Mutants of a nanobody designed against an Escherichia coli HsdM family methyltransferase

Target, from the E. coli HsdM family class I SAM-dependent methyltransferase: TKYDFILTNPPFGKKSGWDNIHIDTHYKGPNLDYYFLEHVIDSLAVNGKAAIILPERFLYDVSKECITLKDKIFQNYNLDCILSIPSGALLPYTAVKLCILFISNPGPTDRIFFYNLNNGEKYSRTNLSLINI

Starting nanobody (VHH), numbered sequentially along the chain: QVQLQESGGGLVQPGGSLRLSCSASGSNLSIIIMGWYRQALGKQRELVANIRLFGDTDYIDSVKGRFTISRDNAKNMVYLQMNSLKPEDTAVYFCNADPLFRGSSGSKNDYWGQGTQVTVSS

A model of the two together, with the target as the first chain:
Amino acid sequence: TKYDFILTNPPFGKKSGWDNIHIDTHYKGPNLDYYFLEHVIDSLAVNGKAAIILPERFLYDVSKECITLKDKIFQNYNLDCILSIPSGALLPYTAVKLCILFISNPGPTDRIFFYNLNNGEKYSRTNLSLINI
Amino acid sequence: QVQLQESGGGLVQPGGSLRLSCSASGSNLSIIIMGWYRQALGKQRELVANIRLFGDTDYIDSVKGRFTISRDNAKNMVYLQMNSLKPEDTAVYFCNADPLFRGSSGSKNDYWGQGTQVTVSS
Repeated sequence: TKYDFILTNPPFGKKSGWDNIHIDTHYKGPNLDYYFLEHVIDSLAVNGKAAIILPERFLYDVSKECITLKDKIFQNYNLDCILSIPSGALLPYTAVKLCILFISNPGPTDRIFFYNLNNGEKYSRTNLSLINI
Repeated sequence: QVQLQESGGGLVQPGGSLRLSCSASGSNLSIIIMGWYRQALGKQRELVANIRLFGDTDYIDSVKGRFTISRDNAKNMVYLQMNSLKPEDTAVYFCNADPLFRGSSGSKNDYWGQGTQVTVSS
């Protein structure tokens, strides 16, 4: 089933801790949240849009499986924006540093807006200067 | 592809300062980590400092408090302010960039500059 809008905060952690959940993806690595990310983009209708919360580690992950997933997104979808969530914003629920990916169908990705939700006095300087190459 | 160009190296006396600059150019640049490594004669290349897209920094212990890394994401520039330089800081300093997208048919590795020499001697 294809959707026009997807908003999700998927479970994080290792796939092995969730052996009873089967998500049909090309990604076969250990990070459960990446399975949900691929499922989300596969579920977007034409002109569909998604916002998905992920640990910031996704941005820096250089594993082969993650690189392949990132290339799929870049080539086939538009990664419109990456929004950094301030540290501790979801305490005590989680201490993990998080970001939000905003993705639309179709791609490819040409420009990515990077936005940092720091304290109020820094938002306008940092957040608006991260518009694409 | 990504091209990196360092500048700002040179000869300086102990206790002096230098500011290294590195610019990144190319198409579809979304650089999430930029950093500086150094290689002294006869030694292996070692991380000096890196800075993530949203400003988080990491330094090796021997430069903490003396070196400051910063970046200008709009210009794809990274800088290394080196204060209180010591002879043991003498090395070729290399800029490094880690892009968000590496391409399945392209390089699986991060990008490196050609290096700039920093020499600290009296």

All structures and outcomes below are computational predictions, and none was tested by experiment.

1. F54Y+R102K+S104G ranked far lower than the starting nanobody, which remained the baseline. In CDR2, F54 had packed against target E56, S84, F114 and N116. In CDR3, R102 had rested on target I67, while S104 only grazed target Q75. The mutant could not be placed reliably. An added hydroxyl may fit poorly in the F54 site, but no single mutation could be blamed.

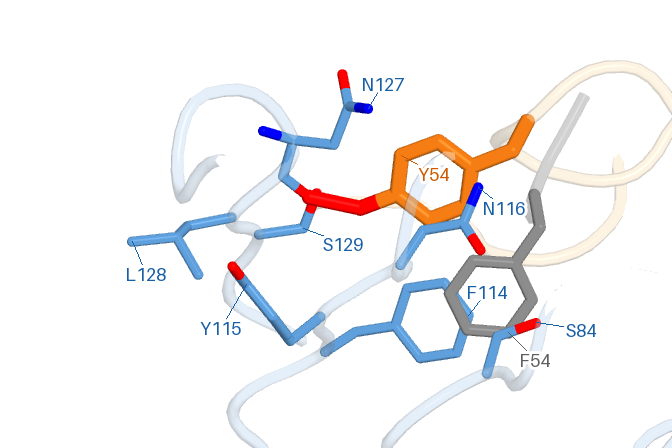
F54Y near target S84, F114, Y115 and N116, with the old side chain in gray, the new one in orange and target residues in blue. Throughout, dashed lines are the polar contacts of just the one model drawn; the discussion ignores those that don't recur across predictions.

2. G26L+L100I+K108F came out behind in the prediction and was dropped. Of the three original residues, only L100 in CDR3 had steady contacts, with target L59 and K70. Isoleucine branches closer to the backbone and may have fitted there less well, although the binding mode was too uncertain to show this.

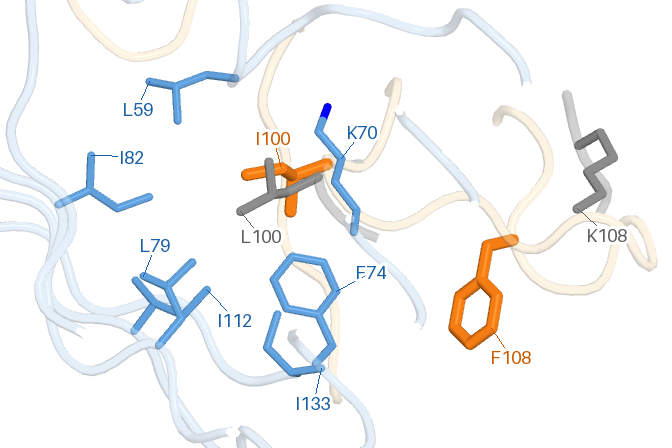
L100I and K108F, shown with target L59, K70, F74, L79 and I82.

3. Computed binding went down sharply with L53G+F101N. L53 in CDR2 had packed on target F114, and F101 in CDR3 on target K70, F74 and I112. Glycine and asparagine removed much of this nonpolar surface, which plausibly explains why no dependable complex emerged.

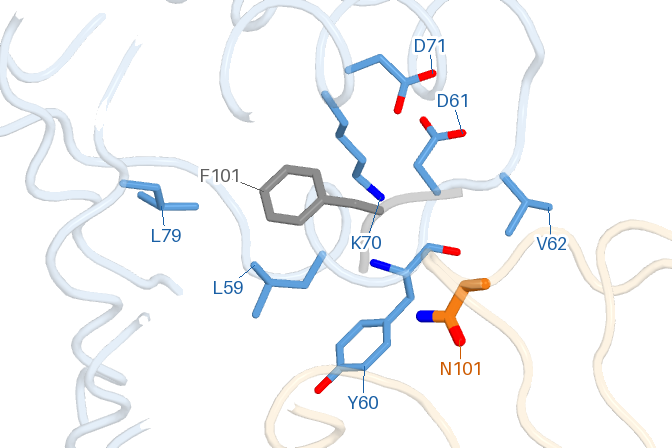
F101N laid onto the earlier design's pose, near target L59, Y60, K70 and L79.

4. L100R+R102L ranked lower, leaving the baseline unchanged. The exchange put a positive charge where leucine had met target L59 and K70, and shortened the side chain that had met target I67. Arginine near a lysine could be unfavorable, but the model settled on no clear arrangement.

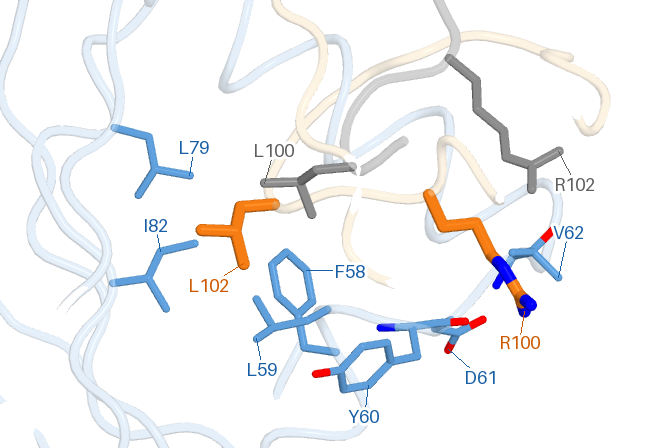
L100R and R102L laid onto the earlier design's pose, with target F58, L59, Y60 and V62.

5. The predicted effect of L29W+R52W+L100Q was strongly negative. L29 in CDR1 had only brushed target I133, whereas R52 in CDR2 had packed on target Y60. The mutant lacked a credible position on the target. Either bulky tryptophan, or a polar glutamine beside target L59, could have been responsible.

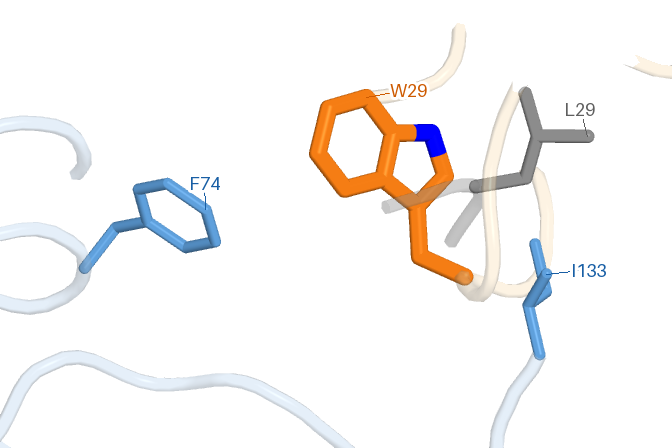
L29W laid onto the earlier design's pose, near target F74 and I133.

6. G26L alone left the ranking essentially unchanged and was not kept. Neither glycine nor leucine at this CDR1 position touched the target consistently. The loss in mutant 2 therefore more likely involved L100I, K108F or both.

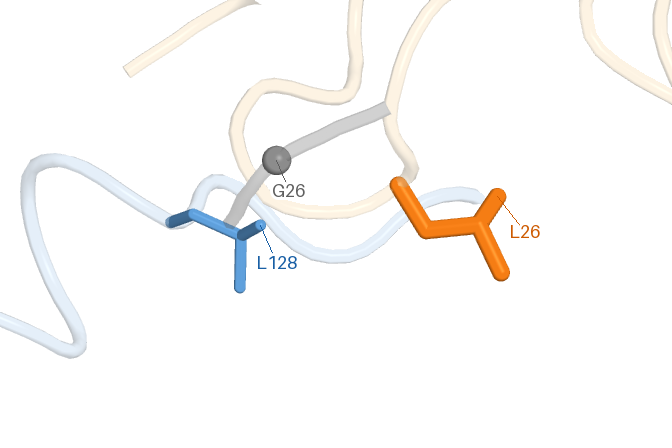
G26L and target L128, with the old nanobody laid onto the new pose.

7. S30Y came out ahead in the prediction and became the baseline. The CDR1 serine had packed only on target F114. Tyrosine retained that contact, reached target I112 and hydrogen-bonded to the backbone of target D110. Elsewhere, nanobody R102 gained a backbone hydrogen bond to target D71. The gain probably came from a ring large enough to cover nonpolar surface while still offering a polar group.

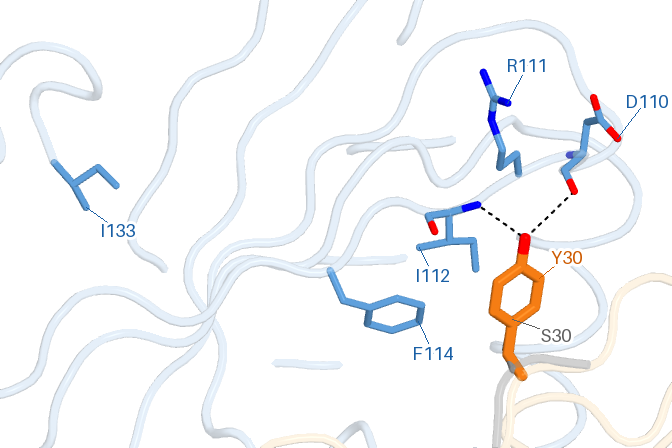
S30Y beside target D110, R111, I112 and F114.

8. I32L+L100N fell far behind the new baseline in the prediction. I32 in CDR1 had packed on target L59 and Y60, and L100 on target L59 and K70, so both mutations altered the packing around one leucine. No trustworthy complex was obtained. Every L100 replacement so far had accompanied a loss, but none had been made alone.

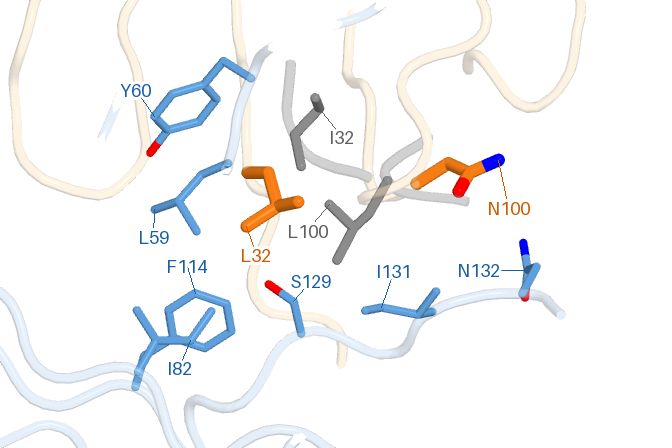
I32L and L100N, shown with target L59, Y60, I82 and F114.

9. L29R made no appreciable difference to computed binding and was set aside. Leucine had no persistent contact in this baseline, and arginine just skimmed target N132, consistent with a position at the edge of the interface.

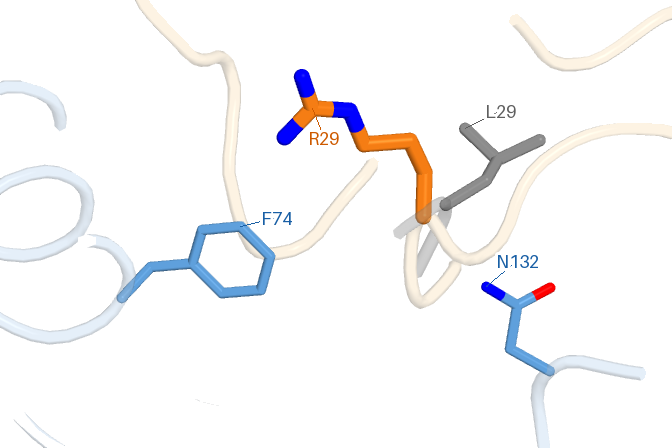
L29R near target F74 and N132.

10. With L53I+S104R+N109Y, computed binding went up, and all three mutations were carried forward. I53 packed on target F114 as leucine had. R104 formed a backbone hydrogen bond to target D71, where serine had made no steady contact, while position 109 in CDR3 stayed clear of the target. Meanwhile, nanobody R102 and G103 lost their backbone bonds to D71, and L100 lost its packing on target K70. These mixed changes did not readily explain the improvement.

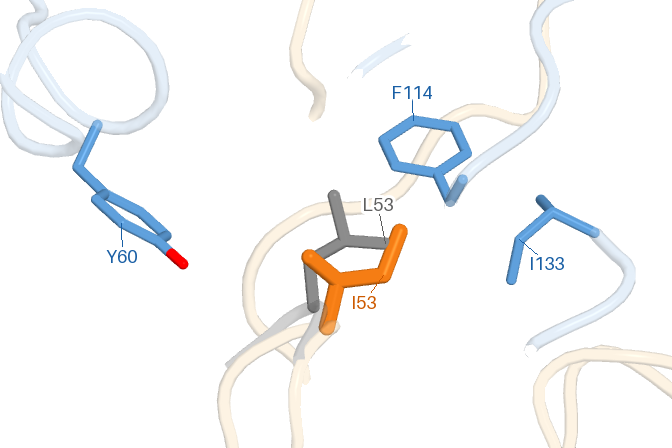
L53I with target Y60, F114 and I133.

11. Y30R ranked lower, so tyrosine was retained. In this baseline, Y30 packed on target R111, I112 and F114 and hydrogen-bonded to the backbone of target D110 and I112. Arginine instead packed on target F74, D110 and I112 and bonded to the backbone of target T109 and D110. Nanobody I32 gained contact with target F114, and G103 recovered its bond to target D71, yet neither compensated. This suggested that the ring against F114, or the bond to I112, mattered more than polar contacts in general.

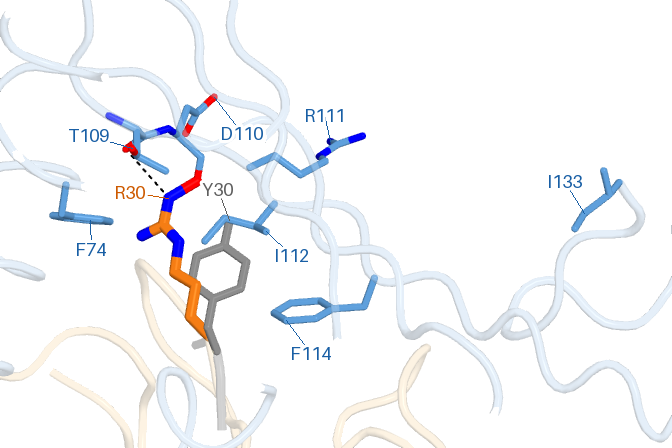
Y30R among target F74, T109, D110, I112 and F114.

12. R104K ranked about level with the baseline and was not adopted. Lysine preserved the charge but lost the backbone hydrogen bond to target D71, making only glancing contact with target Q75. That bond thus seemed an unlikely main source of the gain in mutant 10.

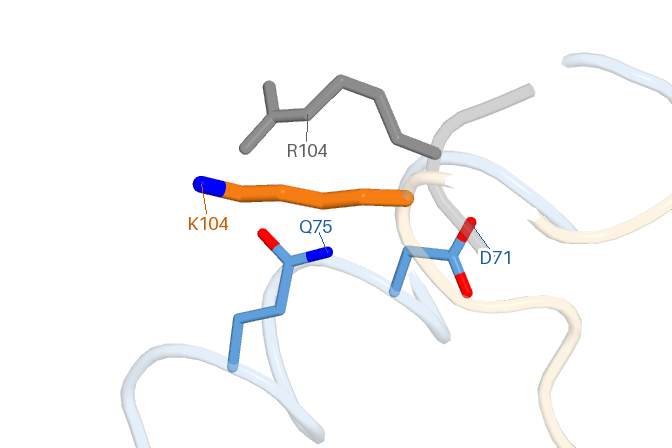
R104K near target D71 and Q75.

13. R52I+D98G had a positive predicted effect and became the baseline. I52 scarcely reached target Y60, on which arginine had packed, and G98 in CDR3 gave up the aspartate's faint contact with target V62. The nanobody shifted: F54 gained packing on target L59 and Y115, and D56 hydrogen-bonded to target N116. In exchange, Y30 lost its bond to target D110, L100 left target L59, and R102 left target I67. The benefit was probably indirect, with smaller, uncharged residues letting CDR2 settle more closely, though the two mutations were not separated.

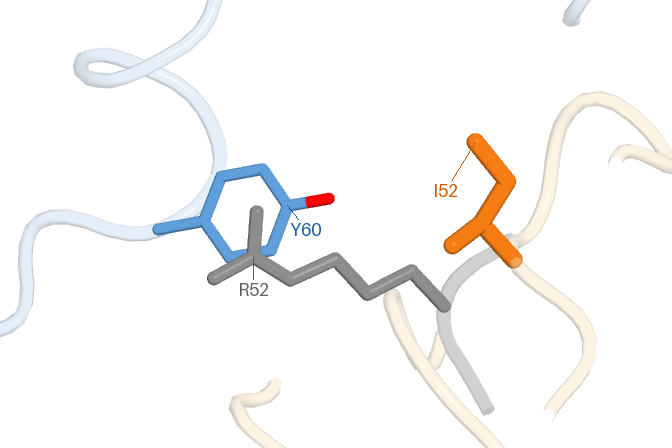
R52I beside target Y60.

14. Y30N+S105G ranked far lower and was discarded. Y30 had packed on target I112 and F114 and bonded to the I112 backbone, while S105 in CDR3 had lightly touched target K64 and I67. Neither replacement made steady contact, and the nanobody adopted a different orientation. Loss of the ring was the likelier cause, in keeping with serine and arginine at position 30, but added flexibility from glycine could have contributed.

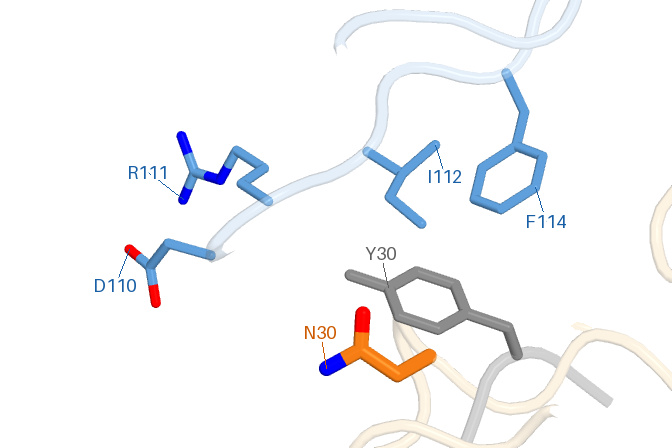
Y30N with target D110, R111, I112 and F114.

15. For I32L+F101R, computed binding dropped steeply, and the baseline stood. I32 had packed on target L59 and Y60, while F101 was surrounded by target F58, L59, K70, F74, L79, I82, I112 and F114. The mutant had no well-defined placement. Burying a charge in this largely hydrophobic pocket would be costly, although I32L had also appeared in mutant 8 and could have shared the blame.

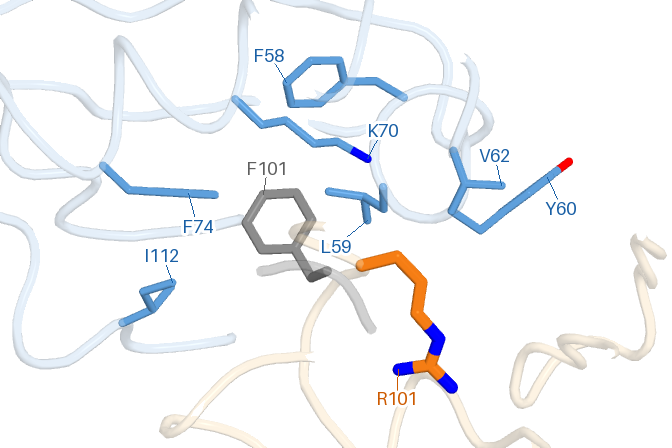
F101R with target F58, L59, Y60, K70, F74 and I112.

The best design overall was mutant 13, carrying S30Y+R52I+L53I+D98G+S104R+N109Y. It ranked far higher than the starting nanobody, and its interface was predicted with moderate confidence.

Final nanobody: QVQLQESGGGLVQPGGSLRLSCSASGSNLYIIIMGWYRQALGKQRELVANIIIFGDTDYIDSVKGRFTISRDNAKNMVYLQMNSLKPEDTAVYFCNAGPLFRGRSGSKYDYWGQGTQVTVSS

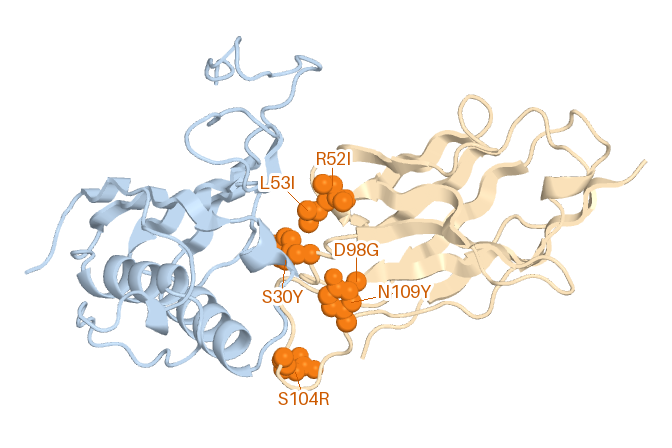
The final complex, with the target in pale blue, the nanobody in pale orange and side chains that differ from the start as orange spheres.

Against this target, the predictions favored an interface built on three aromatic nanobody residues. F101 filled the hydrophobic pocket that included target F58, L59, F74 and I112. F54 covered target L59, I82, F114 and Y115 and made a backbone bond to target N116, which also bonded to nanobody D56. Y30, the best-supported choice because it was tested alone, combined packing on target I112 and F114 with a bond to the I112 backbone.

Around these, nonpolar side chains were preferred: I32, I33 and P99 against target Y60, and I53 against target F114. R102 met target F74 and the T109 backbone, and Y109 ended up on target V62. The smaller, uncharged I52 and G98 were favored as a pair, whereas the single changes at nanobody positions 26, 29 and 104 mattered little. The predictions argued against removing the ring at position 30. Less firmly, since these changes came only in combinations, they disfavored polar or charged residues at 101, tyrosine at 54, leucine at 32 and replacement of L100.